# Substitutions in a minibinder against immunity protein 21

The target was immunity protein 21 of a polymorphic toxin system from Actinomycetes, and the binder was a 69-residue minibinder.

Target sequence: MARYADTAVVPGAVRWVESGGGPLIAVPEAVLPFWAGADGDETSSDHDRACDLDGHVGLLPVGDSRALVLGREPAATTYLPEHAAFVRHHAADSAAGPFADGPLADVAAALDAAGWEPEVRWRVPGPVVLFDAARPGRTVRDGDHVRVELAPGRYGVRAARVATGPRTWLGLVRLRPLTD

Starting binder sequence: GIVAREKTKNSKGKEFTITVNWYPDSGRFGAYIKSSDRPFQYLQMPPLPSDITLDEFIEAAKEVVKELP

Computed backbone of the complex, before any changes:
Amino acid sequence: MARYADTAVVPGAVRWVESGGGPLIAVPEAVLPFWAGADGDETSSDHDRACDLDGHVGLLPVGDSRALVLGREPAATTYLPEHAAFVRHHAADSAAGPFADGPLADVAAALDAAGWEPEVRWRVPGPVVLFDAARPGRTVRDGDHVRVELAPGRYGVRAARVATGPRTWLGLVRLRPLTD
Amino acid sequence: GIVAREKTKNSKGKEFTITVNWYPDSGRFGAYIKSSDRPFQYLQMPPLPSDITLDEFIEAAKEVVKELP
Repeated sequence: MARYADTAVVPGAVRWVESGGGPLIAVPEAVLPFWAGADGDETSSDHDRACDLDGHVGLLPVGDSRALVLGREPAATTYLPEHAAFVRHHAADSAAGPFADGPLADVAAALDAAGWEPEVRWRVPGPVVLFDAARPGRTVRDGDHVRVELAPGRYGVRAARVATGPRTWLGLVRLRPLTD
Repeated sequence: GIVAREKTKNSKGKEFTITVNWYPDSGRFGAYIKSSDRPFQYLQMPPLPSDITLDEFIEAAKEVVKELP
């Protein structure tokens, strides 16, 4: 009985993605093979491009599309379809406890309190995959990732960071479908 | 963003490139390394003072690299 629970994929279960120390990236599935991650020259990798973005979010060319970089600092990230948002969790104090204490319980309040940065526009050809920007896209299915089902189209992307405690924050990256 | 990039050698004379990131929201540095025959790796740093300077962080990273194979 417990063995089934340990090995089964629970419908609606939240999956978190972490990086080893740099940004996460959401790359359209159709262009995953064009993301080289940290491969290549020591000073000019795709991972270096992602590290150099200054904002909480940014766009990078990948193949004939754009990828969305979730930047500034490493933070465990998931996607919540009911909010159309990536949710990032950061706790500066290691004594604050694990994610299992429910950082997602604060999301609705955080969305209400968010001071959104200016919206950027992202043309998305279909589903995107969230993973550690250091990984080559061809290897992503072998490691931690979250696939996000998105209809093709243009999206307004907004980012905000909301304090949820003395040393804890939620990062919010919300997607809004744009009309043609 | 990236704030420094340095070449250094481990105790066996193998050259590594250390790249240092600054994370402004948490006020911390991070580092990763690459060499000609070693794949990319985020560098695992020991506990460091919260007020460490960039130059001090680079020196600490070089000390970690000295112990790598």

The site on the target was acidic and made mostly of loops. It included the stretch from A38 to T43, a helix bearing H47, D48, C51 and D52, the following loop with D54, the glycines G20 to G22, and a patch of mixed charge formed by R72, E73, P74 and R161. The starting binder met it with side chains from four strands and a loop. All structures and binding changes here were computed, not measured, and each outcome reflects how a structure prediction model rated the variant's interface. Each variant was made from, and compared with, the best design so far, called the template.

1. P39K improved predicted binding, and the variant became the template. Neither proline nor lysine at this position in the binder's fourth strand made a lasting contact with the target. Elsewhere, binder Y32 gained packing against target C51, while binder I2 lost it against target D48. Any benefit was probably indirect, perhaps from relieving the strand of proline's backbone constraint.

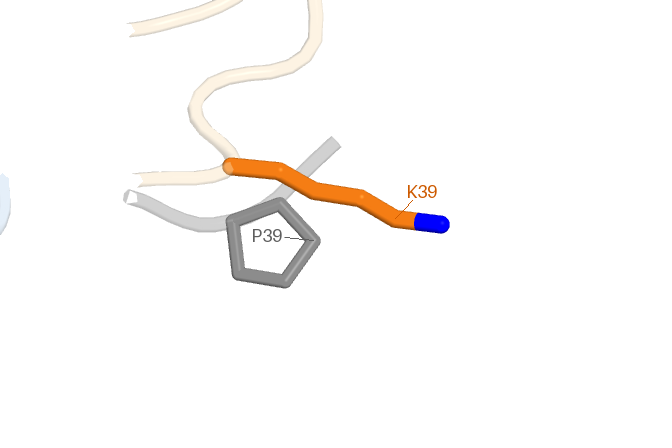
P39K is shown with the old side chain in gray and the new in orange; target residues, blue in the close-ups, are too distant to appear here. Here and below, any dashes link polar atoms that lie close in one sampled model; the description keeps to bonds found in a majority of the models.

2. With Y23R+D25Y+Y32R, predicted affinity decreased sharply, and the model could not place the binder reliably. In the template, Y23 had hydrogen-bonded to the backbone of target G21, D25 had formed a salt bridge with target R72, and Y32 had hydrogen-bonded to target D48. Extra positive charge did not make up for these side chains, despite the acidic site, though the loss could not be assigned to any one substitution.

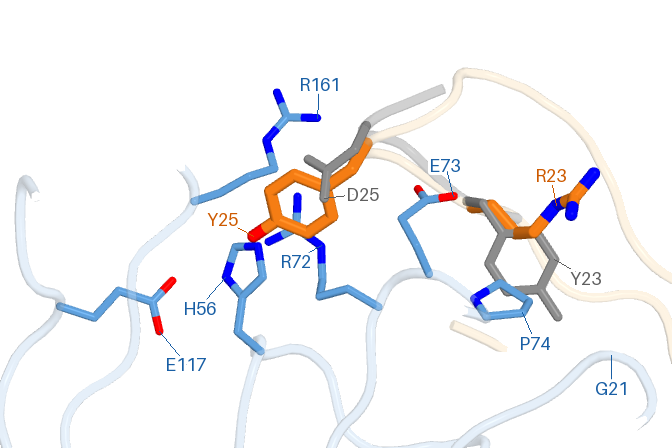
D25Y and Y23R are laid onto the template's pose, near target G21, H56, R72, E73, P74 and R161.

3. R28K left predicted binding essentially unchanged, so the template kept its arginine. That side chain, on the third strand, had only grazed target E73 and P74, and lysine made no persistent contact. A swap that preserved charge at the margin of the interface apparently mattered little.

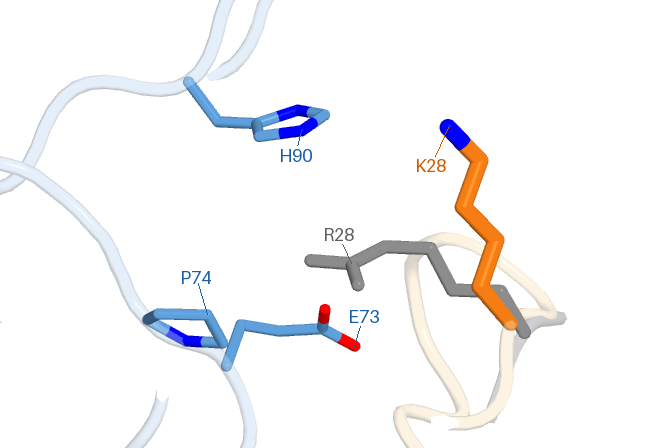
R28K is shown with target E73, P74 and H90.

4. Y23D made the design far less likely to bind, by the model, and left its pose uncertain. The tyrosine on the binder's second strand had lain against target E73 and P74 while reaching the G21 backbone. Aspartate lacked both the ring and the reach, and would probably have put a negative charge near E73.

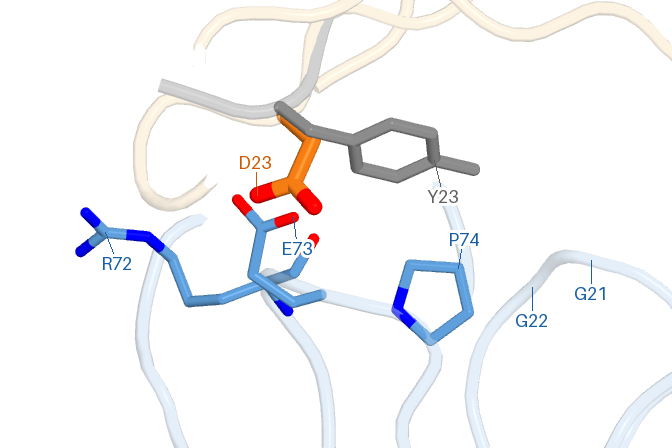
Y23D is superimposed on the template's pose beside target G21, G22, R72, E73 and P74.

5. F40W greatly reduced predicted binding. Phenylalanine on the binder's fourth strand had nestled against target A38, H47 and A134, whereas tryptophan kept the alanines but lost the histidine. The larger indole probably could not settle into the same space, so being aromatic was not enough.

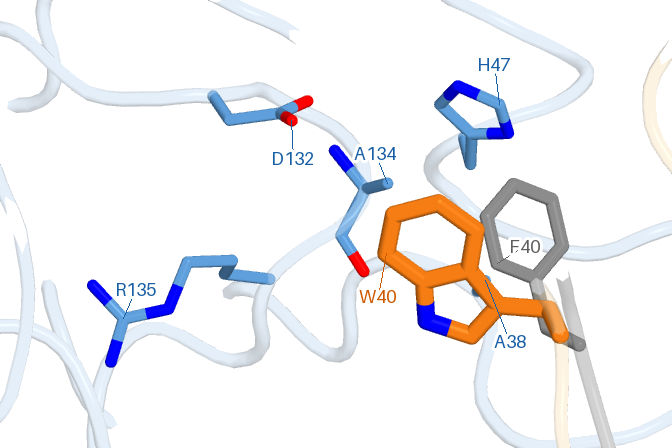
F40W is shown among target A38, H47, D132, A134 and R135.

6. For I2F+K34R, predicted affinity decreased. On the binder's first strand, phenylalanine only brushed target C51 and D52, where isoleucine had packed. On the third, lysine had hydrogen-bonded to the target backbone at A38, G40 and D41, while arginine bonded at A38 and E42. Binder R38 gained a bond to the target's G40 backbone, but binder R5 lost its bond to T43. Either substitution could have been responsible.

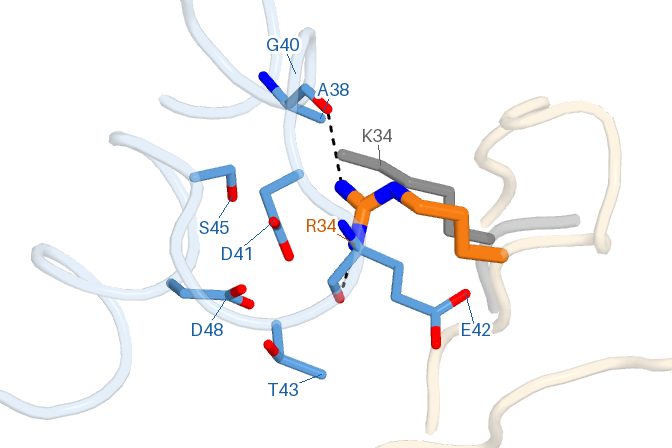
K34R is shown beside target A38, G40, D41, E42 and T43.

7. I2T+Y23M+D25S brought a large drop in predicted affinity. No dependable pose emerged, so only the old contacts could be read. The binder gave up the isoleucine against target C51 and D52, the tyrosine that bonded to G21, and the carboxylate paired with R72. Losing Y23 was a plausible cause, given variant 4, but it was not isolated here.

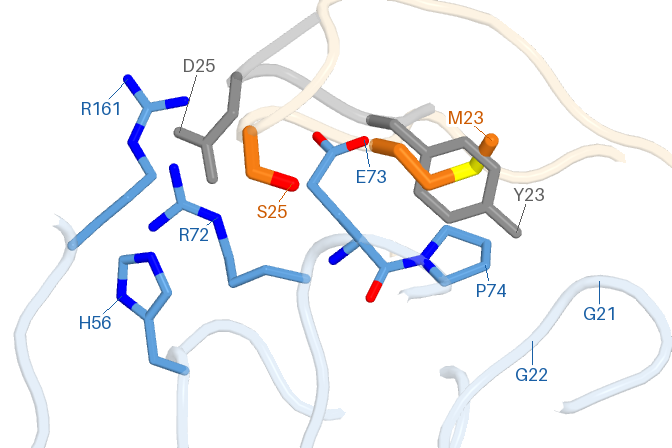
D25S and Y23M are overlaid on the template's pose with target G21, H56, R72, E73, P74 and R161.

8. K34N reduced predicted binding. Asparagine still rested against target E42, but the hydrogen bonds to the backbone of A38, G40 and D41 disappeared, and renewed packing of binder I2 on target D48 did not compensate. Lysine's long chain and terminal ammonium group seemed well suited to gathering the carbonyl oxygens of this loop, a job that a short, neutral amide would do poorly.

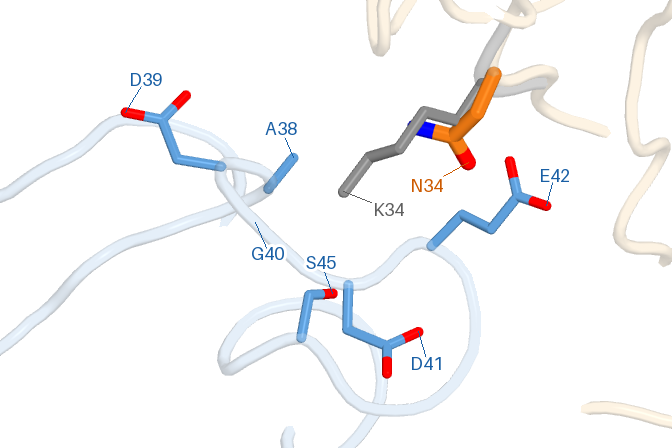
K34N is shown with target residues A38 to E42 and S45.

9. The D25S+K34R variant was much less likely to bind, by the model. Serine in the binder's loop lost aspartate's salt bridge to target R72 and hydrogen bond to H56, and merely skimmed E73 and R161. Arginine bonded to the target backbone at A38 and G40 but no longer at D41. The fall was steeper than in variant 6, which shared K34R, suggesting a contribution from D25, although neither substitution was tested alone.

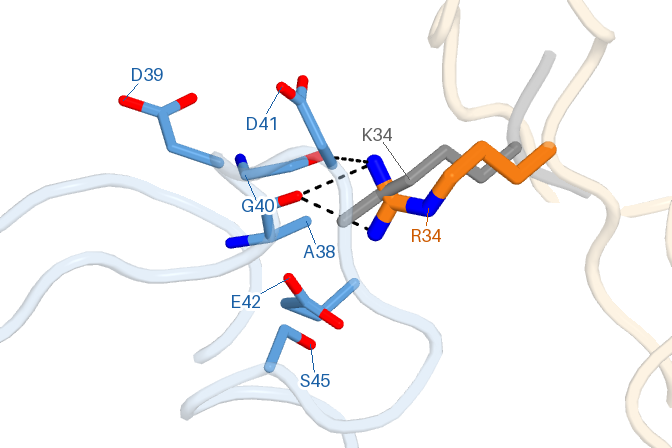
K34R is shown next to the target loop from A38 to E42, with S45.

10. With W22Y+Q41G, predicted affinity increased, and both substitutions entered the template. Neither position, on the binder's second and fourth strands, held a stable target contact before or after. However, binder D25 no longer sat close to the like charge of target E73, and binder S26 lost its backbone hydrogen bond to that glutamate. A small adjustment of the loop may have eased repulsion, but neither substitution could be credited separately.

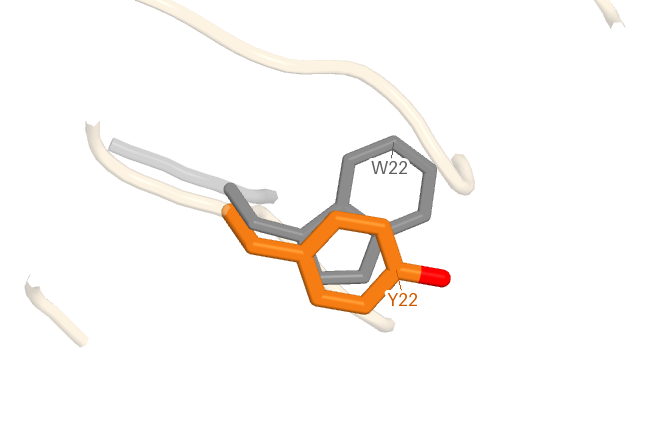
W22Y is shown, with no target residue near enough to be drawn.

11. Y23E sharply reduced predicted binding, and the model found no convincing placement for the binder. In this template the tyrosine had packed against target R72, E73 and P74 and bonded to the G21 backbone. Glutamate's extra length over aspartate offered no rescue, which suggested that the patch favored tyrosine's broad ring and hydroxyl donor over a carboxylate, even with R72 nearby.

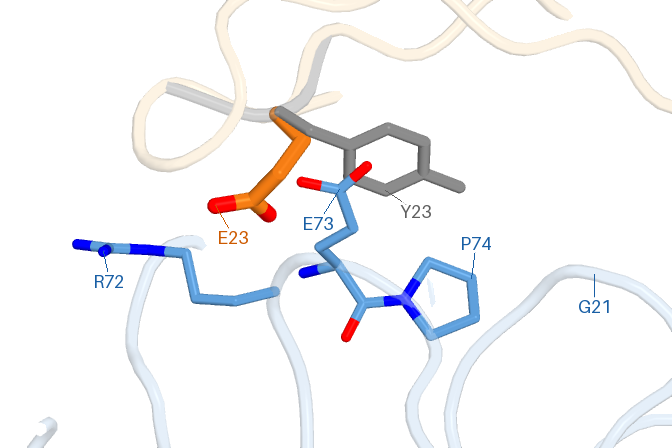
Y23E is laid onto the template's pose beside target G21, R72, E73 and P74.

12. After R5K+P24D+R28W, predicted affinity fell steeply. Lysine on the binder's first strand kept the salt bridge to target D48 but lost arginine's packing and backbone hydrogen bond at T43. Binder D24 replaced proline's packing on target R72 with a salt bridge, and W28 remained peripheral. Meanwhile, binder D25 lost its packing on target R161 and again approached the charge of E73. The lost T43 contacts or a looser, more acidic loop could each have outweighed the new salt bridge.

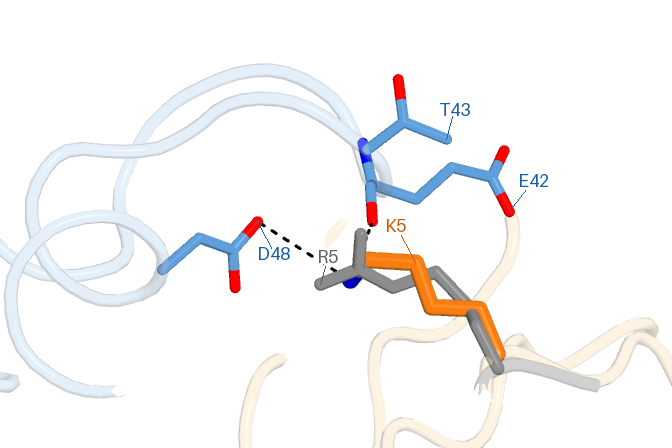
R5K is shown with target E42, T43 and D48.

13. Y22W+S35D+R38G made binding less likely, by the model. None of the new residues engaged the target consistently, and of the old ones only S35 had brushed target E42. With tryptophan restored, binder D25 and S26 resumed their earlier arrangement around target E73, including the close like charges. The other substitutions made the binder more negative, which could also have been unfavorable at an acidic site.

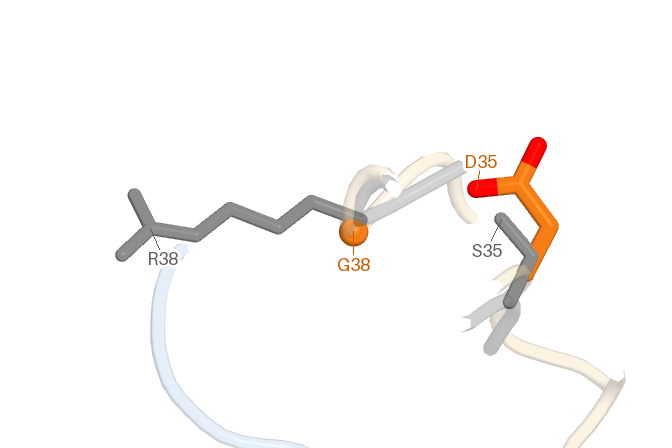
R38G and S35D are shown, with no target residue within drawing distance.

14. G1Y+F29Y+G30S improved predicted binding and was carried forward as the template. At the binder's N terminus, tyrosine packed against target D54, where glycine had made only glancing contact. On the third strand, S30 lightly touched target G21, while Y29 stayed out of the interface. Binder K34 also gained packing on target D41. The added surface of Y1 was the most direct explanation, but its share was not separated from the others.

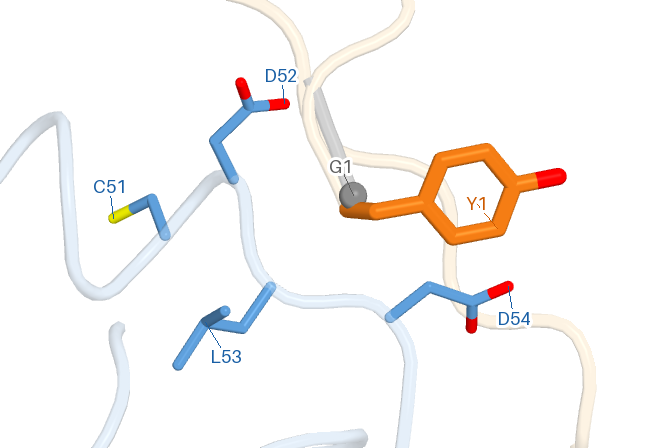
G1Y is shown beside target C51, D52, L53 and D54.

15. F40W, now made on the updated template, caused a large decrease in predicted affinity. This time tryptophan retained none of phenylalanine's packing on target A38, H47 and A134, although binder Y42 picked up contact with A134. The same result in two backgrounds strengthened the inference that this spot had room for a phenyl ring but not an indole.

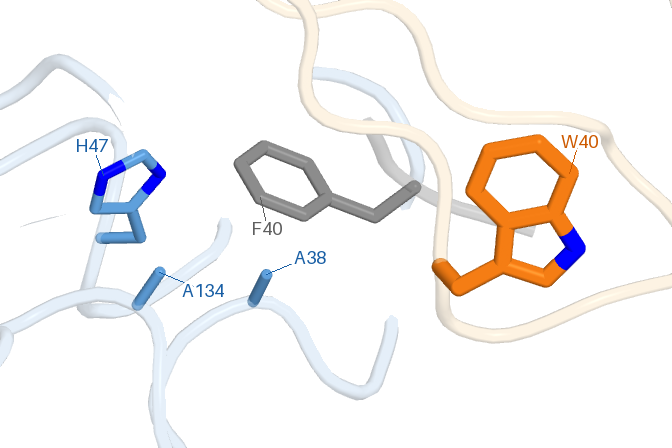
F40W is shown with target A38, H47 and A134.

16. With K34S, the design was far less likely to bind, by the model. Serine scarcely reached target E42, and lysine's backbone hydrogen bonds to A38, G40 and D41 were gone, along with its packing on D41. Asparagine had at least kept the E42 packing, which may explain its milder effect, though it was tried on an earlier template.

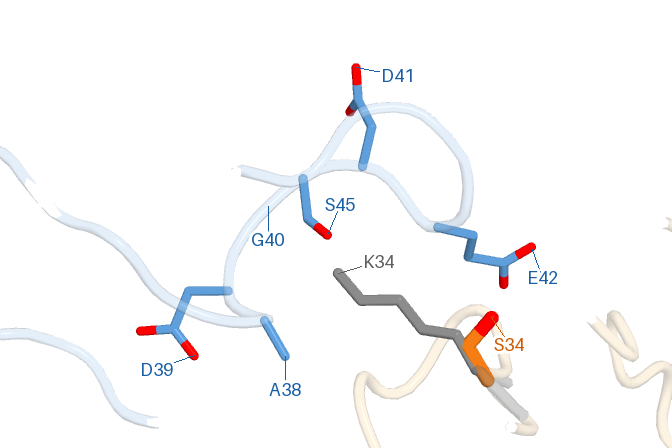
K34S is shown alongside target A38 to E42 and S45.

17. Y32D strongly reduced predicted binding, leaving no trustworthy pose. From the binder's third strand, the tyrosine had lain against H47 and C51 of the target helix and hydrogen-bonded to D48. Aspartate removed that packing surface and would probably have confronted D48 with a like charge in place of a donor.

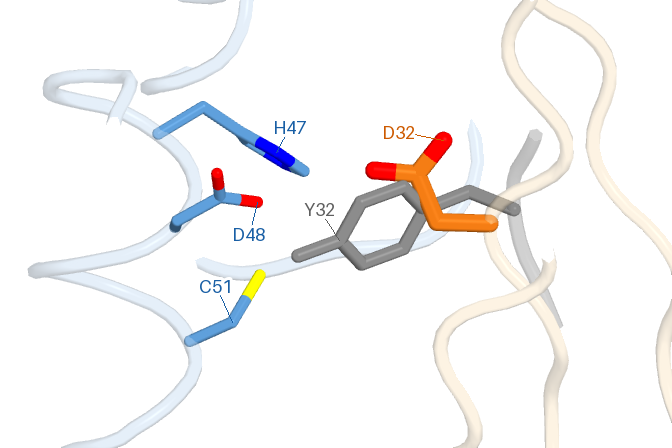
Y32D is superimposed on the template's pose near target H47, D48 and C51.

18. For Y1G+N21Q, predicted affinity decreased greatly. Returning to glycine removed the packing on target D54, although glutamine on the second strand made fuller contact with target C51 than asparagine had. Packing of binder P24 on target R72, and of binder K34 on target D41, was also lost. The result fitted a useful role for Y1, but the longer glutamine could also have shifted the binder.

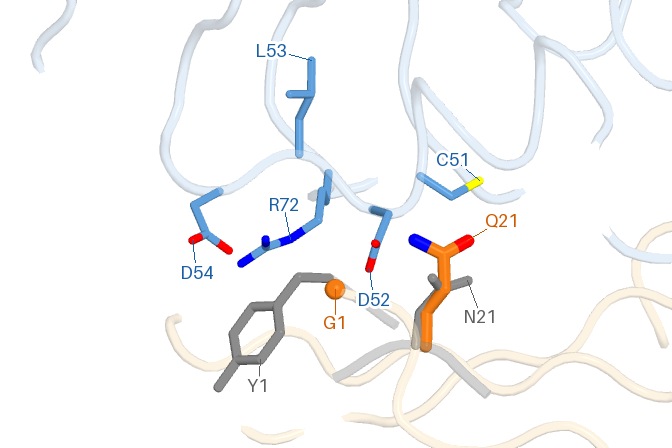
Y1G and N21Q are shown with target C51, D52, L53, D54 and R72.

The best design overall was variant 14, which carried G1Y+W22Y+F29Y+G30S+P39K+Q41G and was predicted to be far more likely to bind than the starting design. Its interface was modelled with confidence.

Final binder sequence: YIVAREKTKNSKGKEFTITVNYYPDSGRYSAYIKSSDRKFGYLQMPPLPSDITLDEFIEAAKEVVKELP

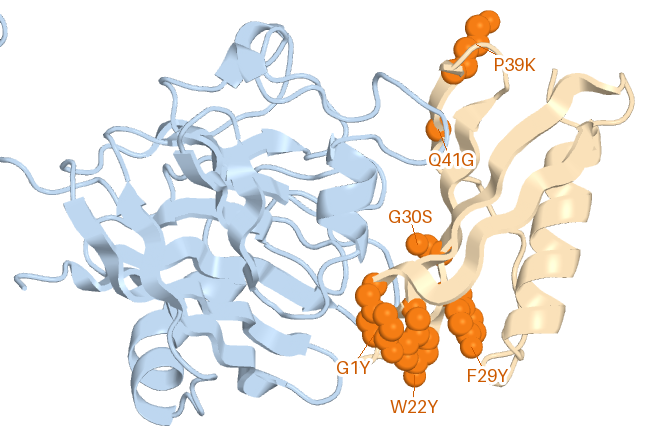
The whole final complex is shown with the target in pale blue, the binder in pale orange and the side chains that differ from the start as orange spheres.

Taken together, the predictions favored a binder that combined well-fitted aromatic rings with long hydrogen-bond donors. Single substitutions gave the clearest support for four binder residues: Y23 across target R72 to P74 and bonded to G21, Y32 on the helix at H47, D48 and C51, F40 against A38, H47 and A134, and K34 reaching the backbone of the A38 to D41 loop.

Combined substitutions gave more tentative support for binder R5 at target T43 and D48, D25 paired with target R72, I2 on target C51 and D52, and Y1 on target D54. Binder Y42 lay against the target's G20 to G22 loop and H47 but was never varied. Some gains came from positions without direct contact, namely K39 and the pairing of Y22 with G41.

The predictions argued against acids at binder positions 23 and 32, short side chains at 34 and tryptophan at 40, and no variant with arginine at 23, 32 or 34 fared well. For this acidic site, they favored keeping the shape and reach of the central side chains while adjusting the rim and the supporting strands.